Student: The target is a beta-lactamase hydrolase-like protein from Tautonia: MNRKTVRPNLEIADQPTSEEILGLKAEGFTAVVNLRRPGEPDQPMDPAAEAEVARQAGLDYLSVPVGGEPLGAPQISSVCDLIDRHPDGKVLIHCKQGGRAAGLALLHLARVEGWPAGEVVERGRALGLELPPPVRALIEHALGR

The starting minibinder is: SLFDVLEEMLDEEERELLRELRKKFSEWQDVRDEAEFLMRESDSEEVRETAKRIIEKMDAIIDSL

The predicted pose of the binder on its target:
């Protein structure tokens, strides 16, 4: 698993294996957010199967599919609300390679830290979270570019 | 560029339609929105199907990330 720490309580990654999920609680994680769509190519676990592994690990779990369609406020709010429910634990946001997860993490930080919309992508870069161009396009559209 | 990556995934019919879309729109999401409009509303079945395939390939790029 290729993980990046965004904040002490928030990490992003590519898709973890079931073994990696089962080990997260020992590292202080309390929740997992999966941004992959059901039926994406090359999924070792679909979101329903992954939810069961997370349950076995004692982790809260949320599936918020993020694809090519514009991001809606409900998708963004669902991710933000889950993170807010875990003030004393670590949250892992993942997708396939971590790119979509980086985008959603930045949207969350912009909301909770009060970042101007026009600064989100650059502040992400300063944090080492460079958005792949297609993810950057989704994020900028959601911010009203 | 992101559109260069997309073009390598397209056949000639799809590239022609993409070129027409990009005459009007430069941003990824705007191009996708217009392709979706054509998929729903074009009088040409060929244009509707071509637009659908472009959208599928645009979305496959996102899914890979």
């Amino acid at each position: 698993m290729n993980r990046k720490t965004v904040r002490p309580n928030l990490e992003i990654a590519d898709q973890p294996t079931s073994e990696e999920i089962l080990g997260l609680k020992a590292e202080g994680f309390t929740a997992v957010v999966n941004l992959r769509r059901p039926g994406e190519p090359d999924q070792p676990m679909d979101p329903a199967a992954e939810a069961e592994v997370a349950r076995q690990a004692g982790l809260d779990y949320l599936s918020v599919p993020v694809g090519g369609e514009p991001l809606g406020a409900p998708q963004i709010s669902s991710v933000c609300d889950l993170i807010d429910r875990h003030p004393d634990g670590k949250v892992l946001i993942h997708c396939k390679q971590g790119g979509r997860a980086a985008g959603l993490a930045l949207l969350h930080l912009a909301r909770v830290e009060g970042w101007p919309a026009g600064e989100v992508v650059e502040r992400g870069r300063a944090l080492g979270l460079e958005l792949p161009p297609p993810v950057r396009a989704l994020i900028e559209h959601a911010l009203g570019r | 560029s992101l559109f260069d990556v997309l073009e390598e995934m397209l056949d000639e019919e799809e590239r022609e339609l993409l070129r027409e879309l990009r005459k009007k729109f430069s941003e990824w999401q705007d191009v996708r929105d217009e392709a979706e409009f054509l998929m729903r509303e074009s009088d040409s079945e060929e244009v509707r199907e071509t637009a659908k395939r472009i959208i599928e390939k645009m979305d496959a790029i996102i899914d890979s990330l």

Tutor: All structures and binding effects here are computed predictions, not measurements.

Student: In the first round, what's the likely effect of the binder mutation S64R?

Tutor: Likely a large loss in binding. S64, in helix 4, only grazes the target's K96 and Q97, and with arginine the binder has no reliable pose. A positive charge beside K96 is plausibly repelled. The starting design remains the parent, the best so far, on which the next mutation is made.

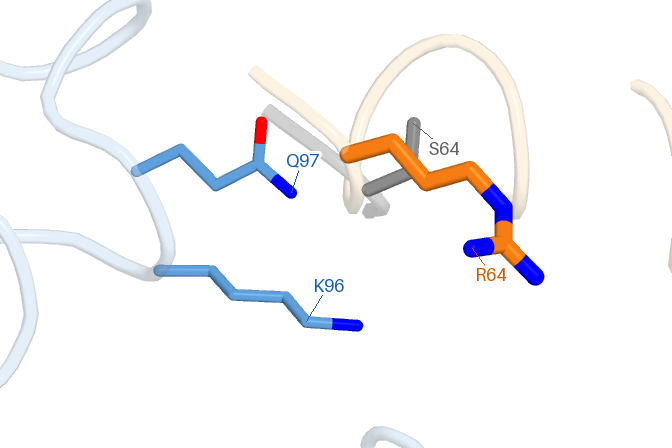
S64R beside target K96 and Q97, with the old side chain gray, the new one orange and target residues blue. Here and below, any dashes link polar atoms that lie close in one sampled model; the text counts only contacts that most of the models share.

Student: Is D59E deleterious to binding of the target?

Tutor: Yes, it is predicted to be deleterious, so the parent stays. D59, also in helix 4, just brushes the target's G68, and the glutamate variant cannot be placed with confidence. So faint a contact doesn't explain the loss.

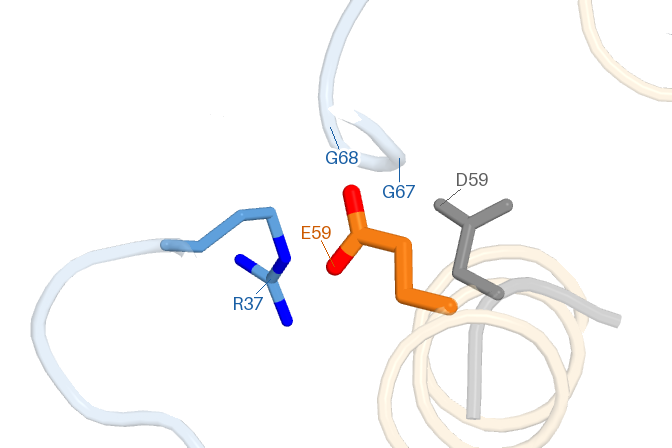
D59E with target R37, G67 and G68.

Student: How should D63A be ranked against the parent in binding the target?

Tutor: Below the parent, by prediction. D63 in helix 4 forms salt bridges with the target's R37 and R100, hydrogen-bonds to R100 through its backbone, and rests against E40 despite their like charges. Alanine yields no dependable pose, probably because it cannot pair with the arginines. D63 stays.

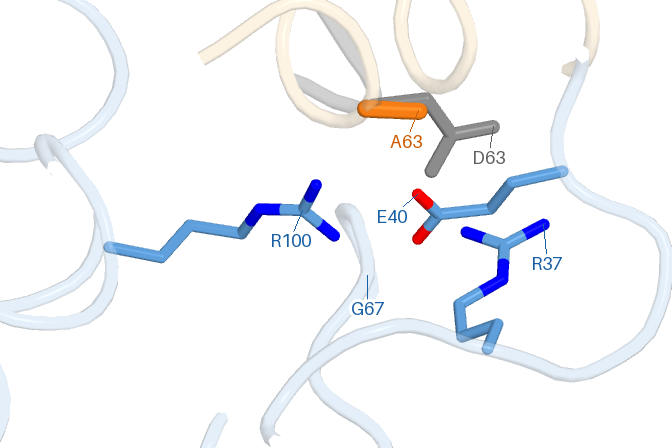
D63A with target R37, E40 and R100.

Student: Compare D63G with the parent: which binds the target more tightly?

Tutor: The parent is expected to, and it is kept. Glycine also leaves the binder's placement uncertain. It may loosen the helix, but what it shares with alanine is the missing carboxylate, which suggests that the salt bridges matter.

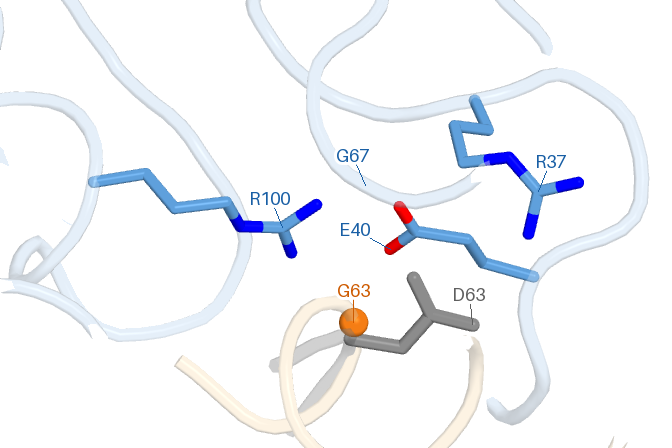
D63G with target R37, E40 and R100.

Student: Is the interaction likely to be reinforced by Q29E?

Tutor: No, likely undermined, so it is dropped. Q29 in helix 3 leans on the target's H141, whereas the glutamate variant has no convincing pose. The two side chains are similar in shape, so the new charge is the probable cause.

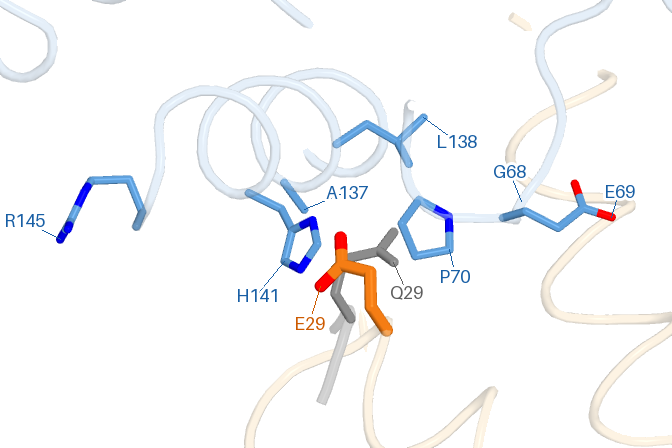
Q29E with target E69, P70, L138 and H141.

Student: Is binding enhanced by I62L?

Tutor: No, predicted binding is diminished. I62 in helix 4 nestles among the target's G67, G68, R100, P134 and L138, and its backbone hydrogen-bonds to R100. Leucine gives no trustworthy pose. It is similarly hydrophobic but branches differently, so shape seems to count here. I62 stays.

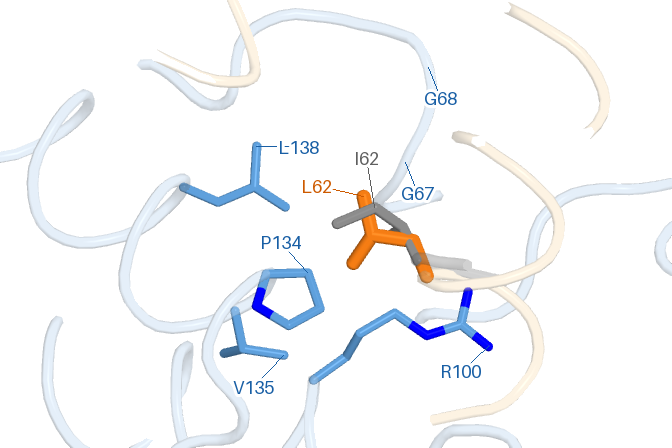
I62L among target G67, G68, R100, P134 and L138.

Student: What's the likely effect of E8K?

Tutor: Likely no real change. Neither residue at this helix 1 position makes lasting contact with the target, which may be why even a charge reversal is tolerated. The parent stands.

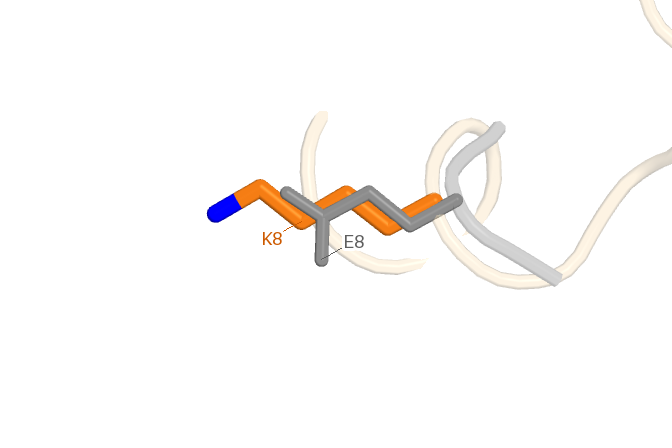
E8K, with no target residue near enough to draw.

Student: Is L65Q deleterious to binding?

Tutor: No, it is predicted to be advantageous, and this variant becomes the parent. At the binder's C-terminus, both residues make backbone-to-backbone hydrogen bonds with the target's Q97, G98 and G99 and lie against P132, P134 and V135. Elsewhere, binder Q29 gains contact with target P70, while binder I62 loses its packing and hydrogen bond with target R100. These shifts don't clearly explain the gain.

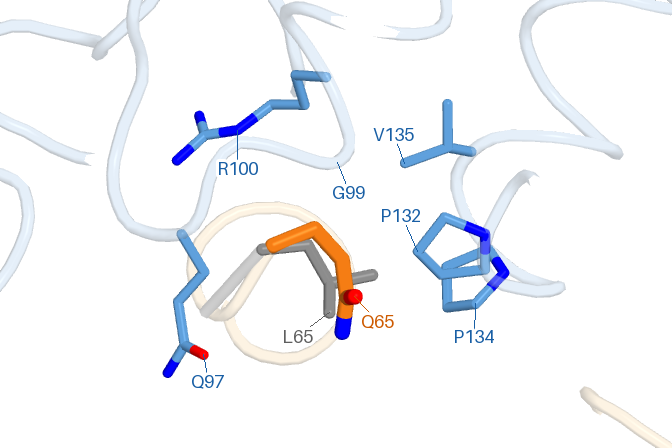
L65Q with target Q97, G99, P132, P134 and V135.

Student: How should R32Y rank against this parent?

Tutor: About level in predicted binding, so R32 stays. This helix 3 arginine touches the target's G68 and hydrogen-bonds to its backbone. Tyrosine gives up that bond but lies against G68 and E69. Meanwhile binder D59 bonds to the G68 backbone, and binder Q29 and D33 reach target L138 and P70, respectively. The gains may offset the loss.

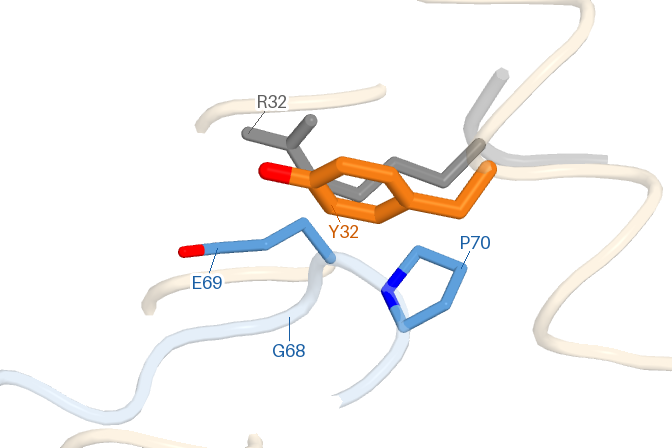
R32Y with target G68, E69 and P70.

Student: Compare Q29E, now made alongside Q65, with the parent: which binds more tightly?

Tutor: The parent does, as modelled, and it is retained. Q29 touches the target's P70 and H141, but glutamate keeps only P70. Losing H141 may be the cost, and a negative charge again seems ill suited here.

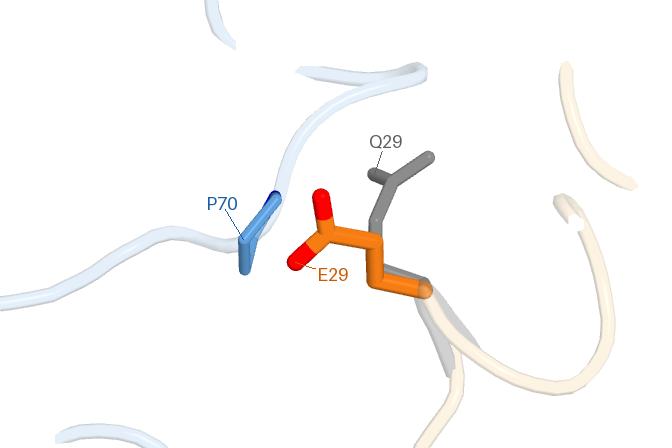
Q29E beside target P70, with the old binder laid onto the new pose.

Student: Is the interaction likely to be reinforced by S64D?

Tutor: Yes, likely reinforced, and D64 joins Q65 in the parent. Where serine only skims the target, aspartate forms a salt bridge with its K96 and a backbone hydrogen bond to Q97. Charge pairing would explain both this gain and the loss with arginine. Elsewhere, binder R32 gains target E69, binder I62 trades target L138 for G68, and binder Q29 loses target P70.

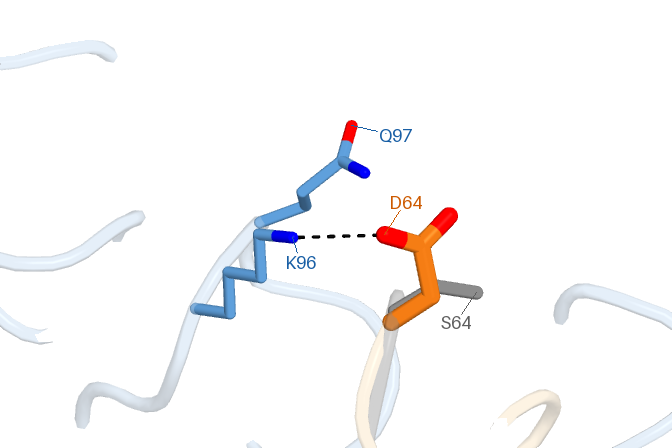
S64D beside target K96 and Q97.

Student: Is binding enhanced by Q29M?

Tutor: Yes, predicted binding is enhanced, and M29 is carried forward. In the parent, glutamine touches only the target's H141, while methionine spans P70, L138 and H141. A flexible, nonpolar side chain appears to suit this largely hydrophobic patch better than an amide or an acid.

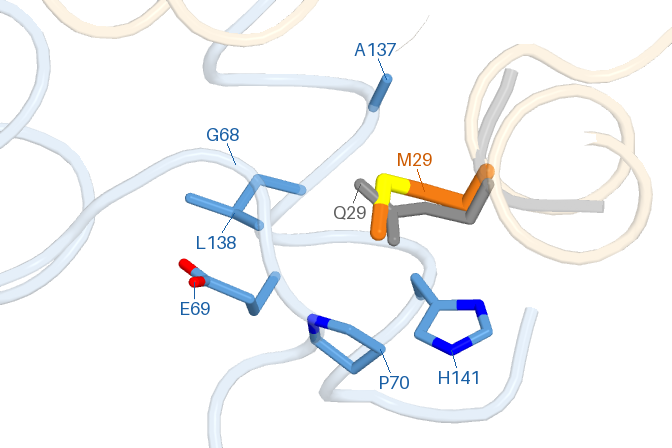
Q29M with target P70, L138 and H141.

Student: What's the likely effect of Q65E?

Tutor: Likely no real change, so this round leaves the parent alone. Glutamate keeps the backbone bonds to the target's Q97, G98 and G99 and the packing against P132, P134 and V135, while binder M29 adds target A137. With the shape preserved, the charge seems tolerated.

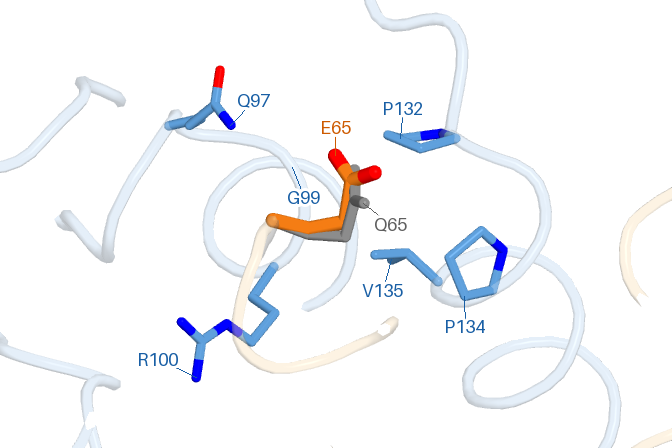
Q65E with target Q97, G99, P132, P134 and V135.

Student: Is Q65I deleterious to binding?

Tutor: Yes, the prediction is that it's deleterious, and Q65 stays. The backbone bonds persist, but isoleucine packs against the target's G99, P132 and P134 and loses V135. Leucine reaches V135 and still trails glutamine, so that contact can't be the whole story. The site may prefer a longer side chain with a polar tip.

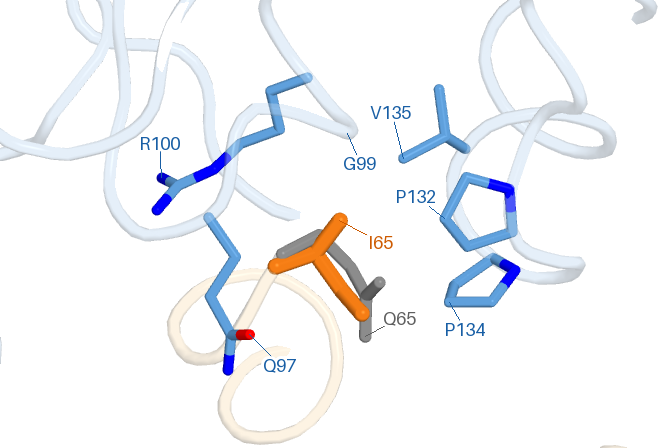
Q65I with target G99, P132, P134 and V135.

Student: How should R32Q be ranked against the parent?

Tutor: Far below it in predicted binding, so R32 is kept. Arginine hydrogen-bonds to the target's G68 backbone and lies along G68 and E69, whereas glutamine makes no stable contact. Binder M29 also loses target P70, and binder D59 loses contact with target G68 and its closeness to the like-charged E69. Since tyrosine is tolerated in an earlier parent, this position seems to need enough size to reach that loop.

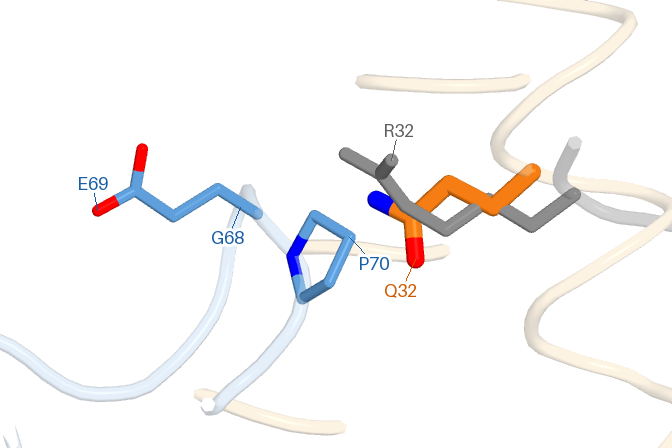
R32Q with target G68, E69 and P70.

Student: Compare D64W with the parent: which binds more tightly?

Tutor: The parent, by a wide predicted margin, so it stands. Tryptophan loses the salt bridge with the target's K96 and the backbone bond to Q97, and scarcely meets either residue. Bulk apparently cannot replace the charge pair.

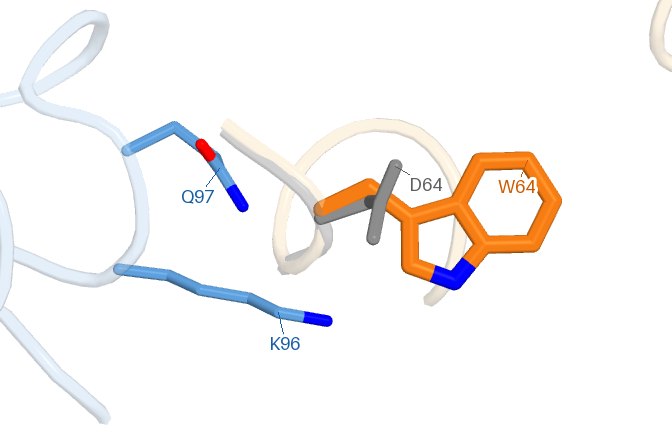
D64W beside target K96 and Q97.

Student: Which design is best overall?

Tutor: The one carrying Q29M, S64D and L65Q, which has a confidently modelled interface and is predicted to bind far better than the start: SLFDVLEEMLDEEERELLRELRKKFSEWMDVRDEAEFLMRESDSEEVRETAKRIIEKMDAIIDDQ

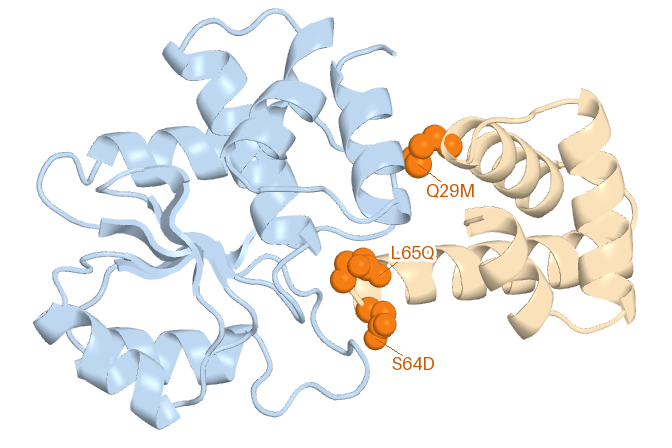
The final complex, with the target pale blue, the binder pale orange and the side chains of M29, D64 and Q65 as orange spheres.

Student: So what does this target want from a binder?

Tutor: The predictions favor an acidic end to helix 4, with D63 pairing with the target's R37 and R100, and D64 with its K96. On either side, they favor isoleucine at 62, fitted against target G67, G68 and P134, and glutamine or glutamate at 65, whose backbone bonds to the target's Q97 to G99. In helix 3, they favor nonpolar methionine at 29 and a large residue, arginine or tyrosine, at 32. Binder L2, W28 and I61 add packing around target P133, P134 and A137, though no round tests them.

They disfavor arginine or tryptophan at 64, removing the carboxylate at 63, glutamate at 29 or 59, and glutamine at 32. They also disfavor leucine or isoleucine at 65, and even the conservative change to leucine at 62.